# Reshaping a helical minibinder against a Cyclobacteriaceae nucleotidyltransferase

The binder covers a mostly helical surface near the C-terminal end of the target sequence, a nucleotidyltransferase from Cyclobacteriaceae. Leucine, isoleucine and valine side chains form a hydrophobic patch there, bordered by charged residues that include a terminal arginine. All the structures and binding outcomes here come from computation, not measurement.

Target: MNFTHPAHQEMLFALIDGQVDFILIGGYAVIYHGYVRTTGDMDVWVKPTNENKEKLLNVFRKLRFDPEGVEIIAKMDFSGVVVFHVGVEPERIDFLSKVQGLNFDEAYNNKASLKVKNFQIPVLRLDDLITNKLLSGRTKDKADVEYLIKINQR

Starting binder, 88 residues: MTAEELENASIVELIQLFLRALREDDDASVDILIDALAAFRARARREGDEANLQVGADVQNYVAAYYGFPLGQTPEEFRRAFREYLRQ

Predicted complex (target, then binder):
Amino acid sequence: MNFTHPAHQEMLFALIDGQVDFILIGGYAVIYHGYVRTTGDMDVWVKPTNENKEKLLNVFRKLRFDPEGVEIIAKMDFSGVVVFHVGVEPERIDFLSKVQGLNFDEAYNNKASLKVKNFQIPVLRLDDLITNKLLSGRTKDKADVEYLIKINQR
Amino acid sequence: MTAEELENASIVELIQLFLRALREDDDASVDILIDALAAFRARARREGDEANLQVGADVQNYVAAYYGFPLGQTPEEFRRAFREYLRQ
């Protein structure tokens, strides 16, 4: 898989080095499962615990993110619903703690793996990806499901 | 799969049971799951739950597309199409 932007790959490597519990989802997961298309943002599902928040904050500090922005994230309760982004278009990265219809620990136990250089990146498995997109019902998600159907057609 | 599994299954569990059954070419399980989906949709309709009605329709269309059936059928039309497929 070729990442749209080097900043996305750099973040994924930093997350792994920082031992952050995460799963790559959204458009990159669709591309991983064989849909040849572009994607804009990178979407990262983080384990919903404050222990994992602390690991993530350490990654942001090592990447020299603005301390005021890091402090805003530090005040969030990761055991609840969290949504934020870092960066600006075209290098925007979205972080979220909740994915509709899925449980993080179960999804992580069933995750796929994307090899990039010497890194193994957790990616949402196909069945979980289809499940989430069927539940969301957005136009973009319906288009992704139609293509994913063709890959699995008998 | 059992009647107990279907009785306690969420829509998420039904979707993932469908996906597994399709991947494994387990048409007998698909037949049972079509009944479970129809019951889910009937309940959502009685409760006025428009979101779950749409999810149920989207799941039916996914399964229909997998078998090459027309999209947008009623639950009864879809079940009939599947039962005709089983007779082949």

On binder helix 2, Ile15 rests against target Thr131 and Leu134, and Leu19 against target Asp127 and Ile130. Helix 4 lays Val55 and Tyr62 on the hydrophobic patch, while binder Asp25, Asp27, Tyr66, Tyr67 and Tyr85 gather around target Arg154. Every swap is in the binder, and each mutant is compared with the reference, the best design so far.

## Gln16Arg, Ile34Val and Asp58Met

Together, Gln16Arg, Ile34Val and Asp58Met are computed to be strongly unfavorable. Gln16 hydrogen-bonds to target Arg125, Asp128 and Thr131, a network the arginine trades for a salt bridge to target Glu106. On helix 4, Met58 leans on target Leu134 and Lys142, which the aspartate only grazes, and position 34 makes no lasting contact. The new contacts apparently fail to compensate, though no single swap can be blamed.

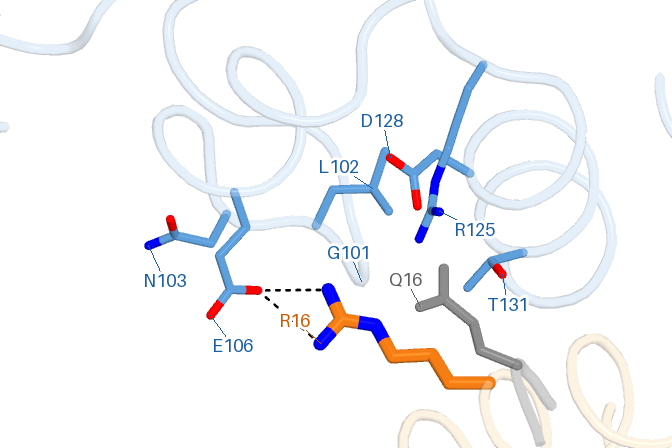
Gln16Arg, with the old side chain gray, the new one orange and target residues, including Glu106, Arg125, Asp128 and Thr131, blue. Here and below, any dashes link polar atoms that lie close in one sampled model; the description keeps to bonds found in a majority of the models.

## Gln16His

With Gln16His alone, computed binding goes down. Histidine sits against target Thr131 without the glutamine's hydrogen bonds, and binder Tyr67 loses contact with target Arg154. A rigid ring probably cannot place its polar atoms where the flexible amide does.

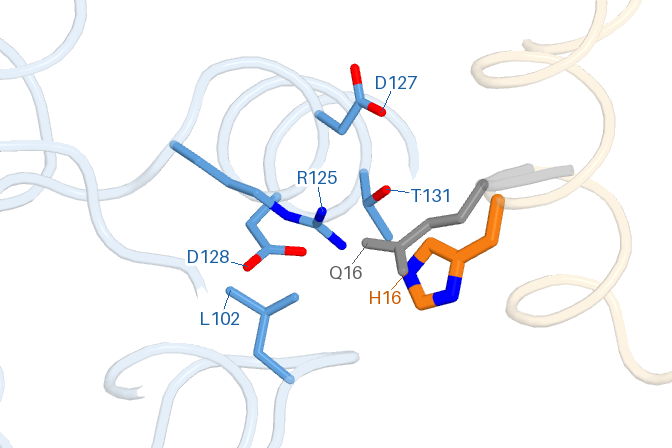
Gln16His beside target Arg125, Asp128 and Thr131.

## Leu19Tyr, Asp25Asn and Tyr66Arg

The combination of Leu19Tyr, Asp25Asn and Tyr66Arg is predicted to be severely deleterious. No reliable binding geometry emerges, so only the old contacts offer clues. The swaps enlarge the side chain facing target Ile130, remove a charge paired with target Arg154, and put a positive charge beside that arginine. Any of these could hurt.

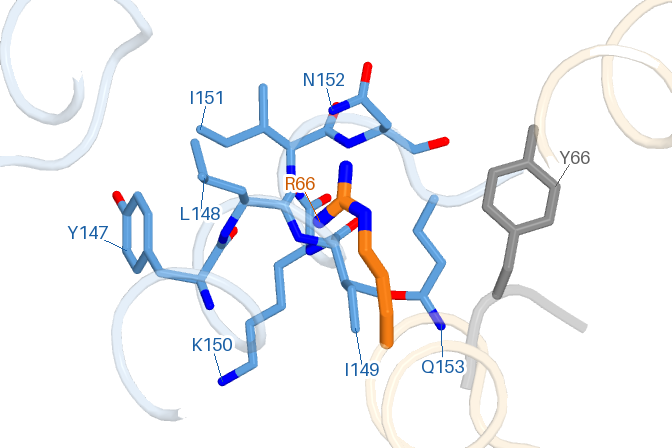
Tyr66Arg laid onto the reference pose, near target Ile149, Asn152 and Gln153.

## Leu19Phe

Leu19Phe sends computed binding sharply down. The ring still meets target Asp127 and Ile130, but binder Ile15, a turn away, comes off target Leu134. The site seems sensitive to shape, with the bulkier aromatic disturbing neighboring packing.

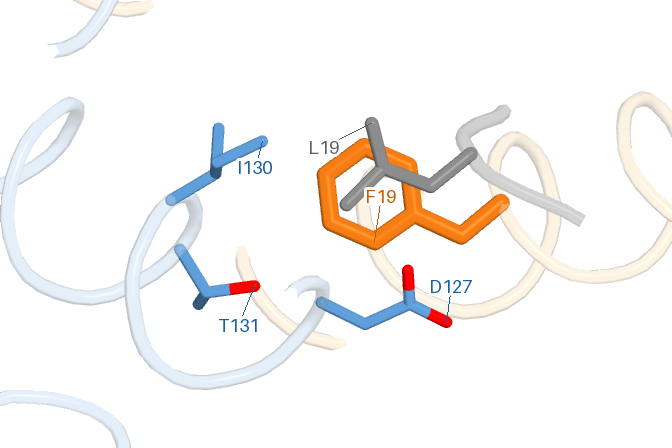
Leu19Phe with target Asp127, Ile130 and Thr131.

## Ile11Met, Val12Ile and Ile15Met

Ile11Met, Val12Ile and Ile15Met, all on helix 2, are computed to be highly unfavorable as a set. In the reference, Ile11 brushes target Leu135, Val12 covers target Gly101, and Ile15 fits against target Thr131 and Leu134. The mutant cannot be placed with confidence, which suggests that hydrophobic character alone is not enough on this face.

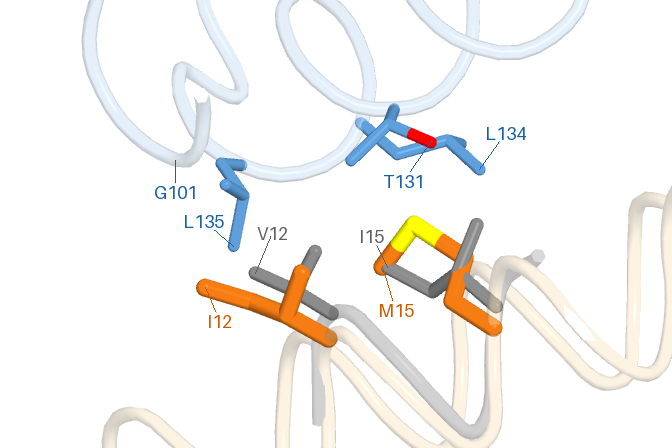
Ile15Met and Val12Ile with target Gly101, Thr131, Leu134 and Leu135.

## Gln16Asn, Val59Phe and Tyr62Ala

The mutant carrying Gln16Asn, Val59Phe and Tyr62Ala is predicted to be about neutral, and the reference stays. The shorter Asn16 loses the hydrogen bonds, and Ala62 gives up most of the tyrosine's packing on target Ile130, Val145 and Ile149. Phe59, however, settles on target Leu134.

The binder also shifts: its salt bridges to target Arg154 break, while its Val12, Leu19 and Asp58 gain packing on target Thr131, Ile149 and Lys142, respectively. Gains and losses appear to cancel.

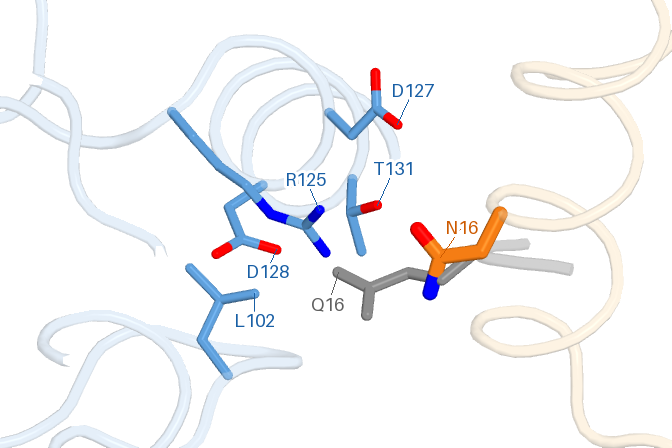
Gln16Asn near target Arg125, Asp127 and Thr131.

## Ile11Met, Val12Ala and Asp58Ile

Computed binding goes down with Ile11Met, Val12Ala and Asp58Ile. Met11 now reaches target Leu135, Ala12 still covers target Gly101, and Ile58 only skims target Leu134 and Gly137. Binder Tyr62 even gains contact with target Leu134, so the contacts do not explain the decline.

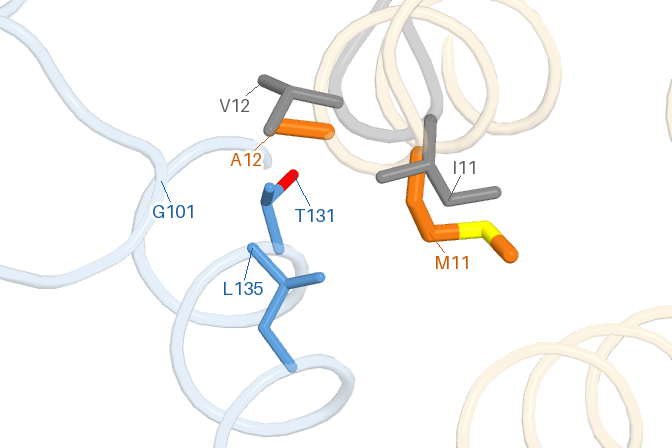
Val12Ala and Ile11Met with target Gly101, Thr131 and Leu135.

## Ile11Met, Val59Met and Tyr62Trp

Combining Ile11Met, Val59Met and Tyr62Trp is predicted to be strongly deleterious. The complex has no dependable pose. Tyr62 already lies against target Ile130, Val145 and Ile149, so a larger ring beside a longer residue 59 may crowd the patch, although Met11 could also contribute.

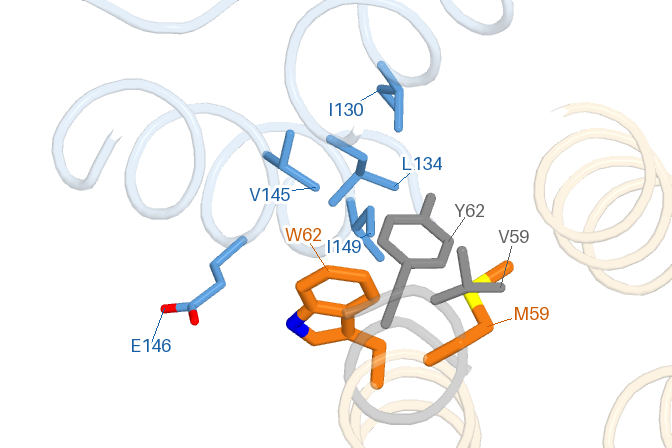
Tyr62Trp and Val59Met with target Ile130, Leu134, Val145 and Ile149.

## Asp25Glu

Asp25Glu is computed to be very unfavorable. Asp25, in a binder loop, forms a salt bridge with target Arg154, and with glutamate the binder's placement becomes uncertain. Since the charge is unchanged, the extra methylene probably upsets either the loop or the geometry of the ion pair.

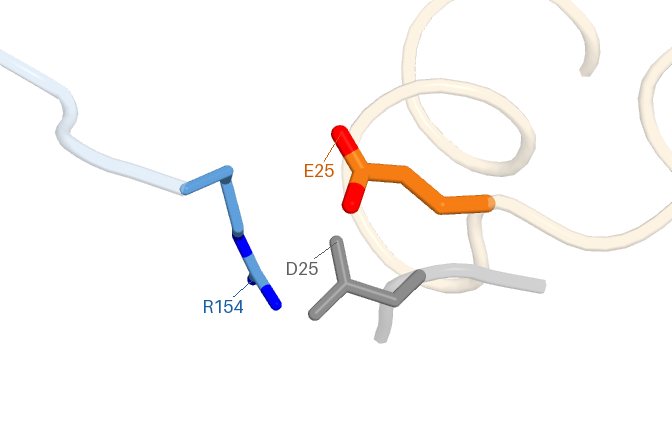
Asp25Glu beside target Arg154.

## Ile11Thr, Leu19Pro and Tyr85Lys

With Ile11Thr, Leu19Pro and Tyr85Lys, computed binding goes down steeply. No trustworthy complex is modelled. Proline lacks the backbone hydrogen a helix needs and may distort helix 2, while lysine replaces a hydrogen bond to target Arg154 with a like charge. The share due to the peripheral Thr11 is unknown.

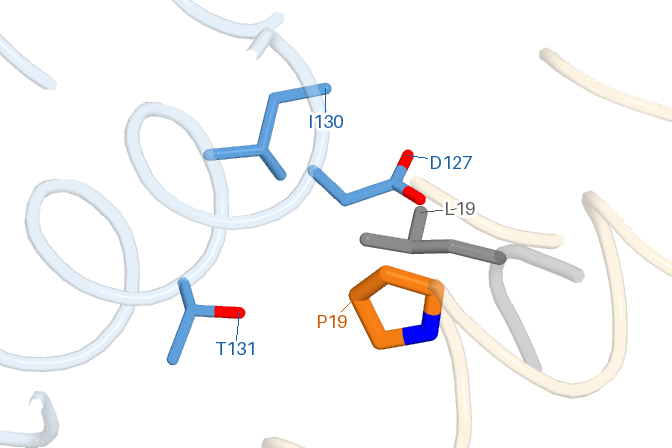
Leu19Pro with target Asp127, Ile130 and Thr131.

## Val59Thr

Val59Thr is predicted to be beneficial, and this mutant becomes the reference. Threonine resembles valine in shape but carries a hydroxyl, and both make only glancing contact with target Leu134. Elsewhere, binder Val12 gains packing on target Leu135, while binder Arg23 comes near the like-charged target Arg125. A subtle reseating may be responsible, as the contact at position 59 offers no explanation.

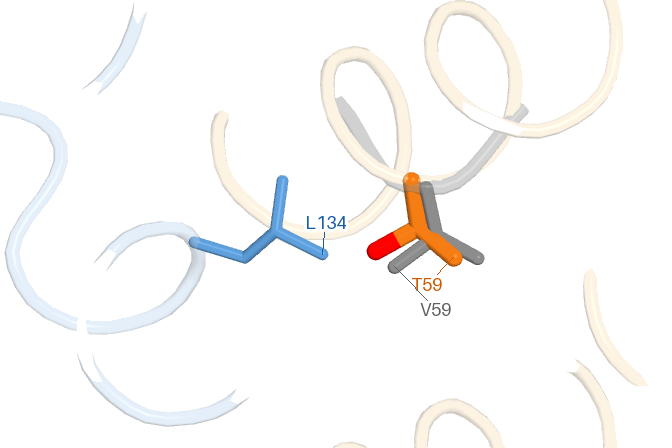
Val59Thr beside target Leu134.

## Leu19Lys

Leu19Lys is computed to be strongly unfavorable. Lysine might seem a natural partner for target Asp127, yet the mutant finds no convincing pose. Leucine also covers target Ile130, and burying a charge there is probably costly.

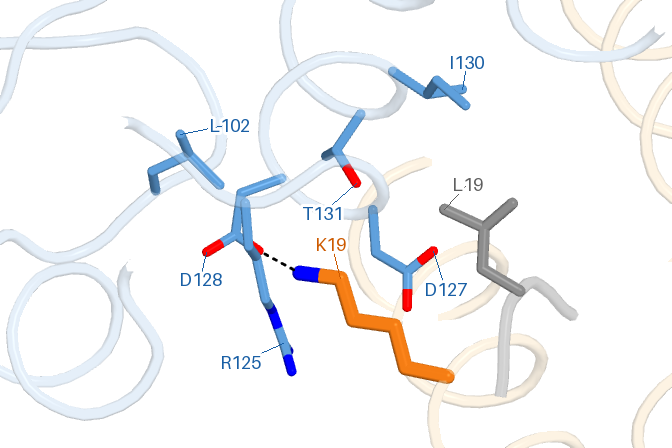
Leu19Lys among target Arg125, Asp127, Ile130 and Thr131.

## Ala65Gly

Computed binding goes up with Ala65Gly, which joins Val59Thr in the reference. Removing the methyl group loosens contact with target Ile149, but neighboring binder Tyr66 gains a main-chain hydrogen bond to the backbone of target Arg154. Glycine usually costs helix stability, but here it may let the two backbones approach.

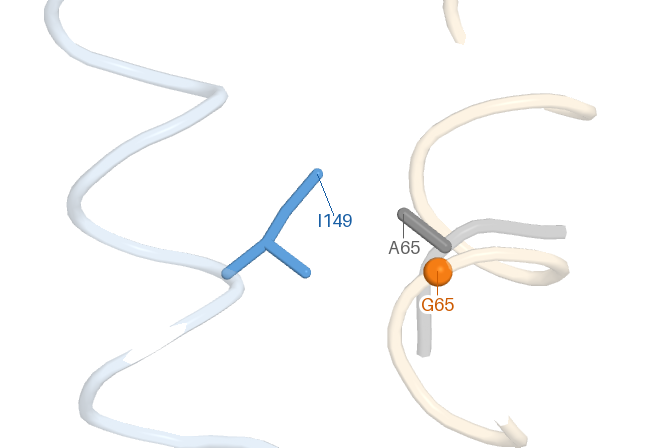
Ala65Gly beside target Ile149.

## Val12Leu, Gly56Ala and Asp58Met

Val12Leu, Gly56Ala and Asp58Met are together predicted to be deleterious. Leu12 keeps target Gly101 but loses target Leu135, which binder Ile15 picks up. In this reference Asp58 forms a salt bridge with target Lys142, and methionine merely rests against it. Ala56 makes no persistent contact, and binder Gln16 loses its hydrogen bonds to target Arg125 and Thr131. The polar losses may outweigh the modest new packing.

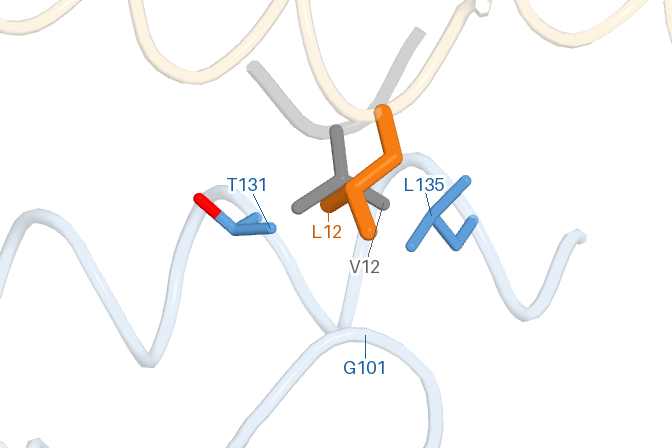
Val12Leu with target Gly101, Thr131 and Leu135.

## Gln16Arg, Gln54Asn and Asp58Trp

The set of Gln16Arg, Gln54Asn and Asp58Trp is computed to be favorable and is carried forward. Arg16 gives up the glutamine's hydrogen bonds and only brushes target Glu106, while Asn54 stays at the margin. Trp58 replaces the salt bridge by spreading across target Lys142, Val145 and Glu146. Binder Ile15 gains target Leu135, Tyr62 exchanges target Val145 for Leu134, and Tyr66 leaves target Asn152.

The broad indole plausibly repays the polar losses by covering the aliphatic parts of those target side chains. Arg16 also appears in an unfavorable mutant, however, and none of these swaps is tested alone.

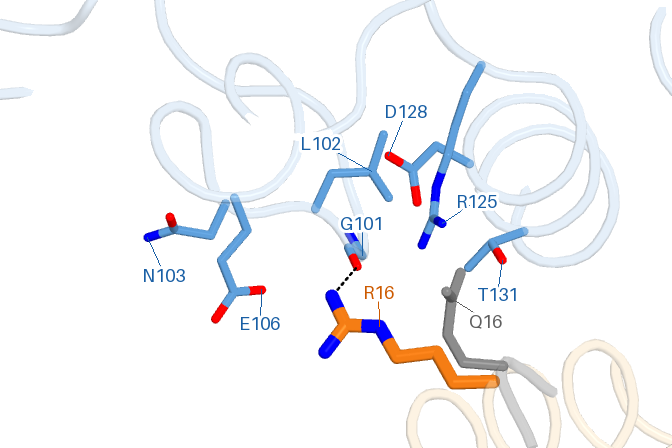
Gln16Arg with target Glu106, Arg125, Asp128 and Thr131.

## What this target wants from a binder

The best design carries Gln16Arg, Gln54Asn, Asp58Trp, Val59Thr and Ala65Gly. Its predicted binding is far better than that of the start, and its interface is modelled with confidence.

Final binder: MTAEELENASIVELIRLFLRALREDDDASVDILIDALAAFRARARREGDEANLNVGAWTQNYVAGYYGFPLGQTPEEFRRAFREYLRQ

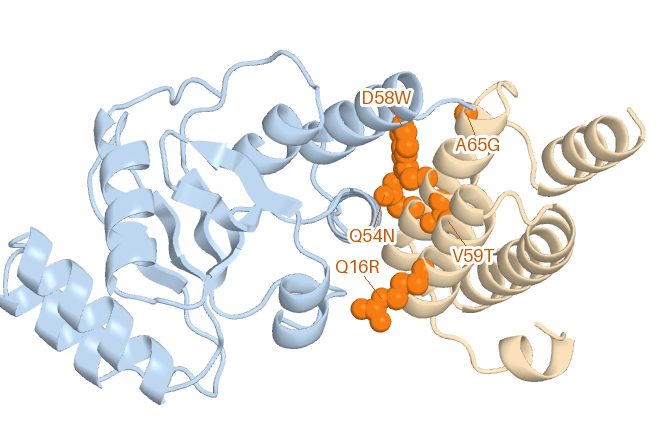
The final complex, with the target pale blue, the binder pale orange and side chains that differ from the start as orange spheres.

The predictions favor branched aliphatic residues on binder helix 2, with Val12, Ile15 and Leu19 covering target Gly101, Ile130, Leu134 and Leu135. Helix 4 extends that cover with Val55 and the aromatics Trp58 and Tyr62, and does best with threonine at 59 and glycine at 65. Binder Gln16 is preferred to histidine, but its hydrogen bonds are dispensable in some combinations.

At the rim, binder Arg23 pairs with target Asp127, and target Arg154 is held by binder Asp25 and Asp27 and the tyrosines at 66, 67 and 85. The predictions argue most directly against an aromatic or positively charged residue at binder position 19 and a longer acid at 25. More tentatively, they discourage reshaping positions 11, 12 and 15 or placing a positive charge near target Arg154.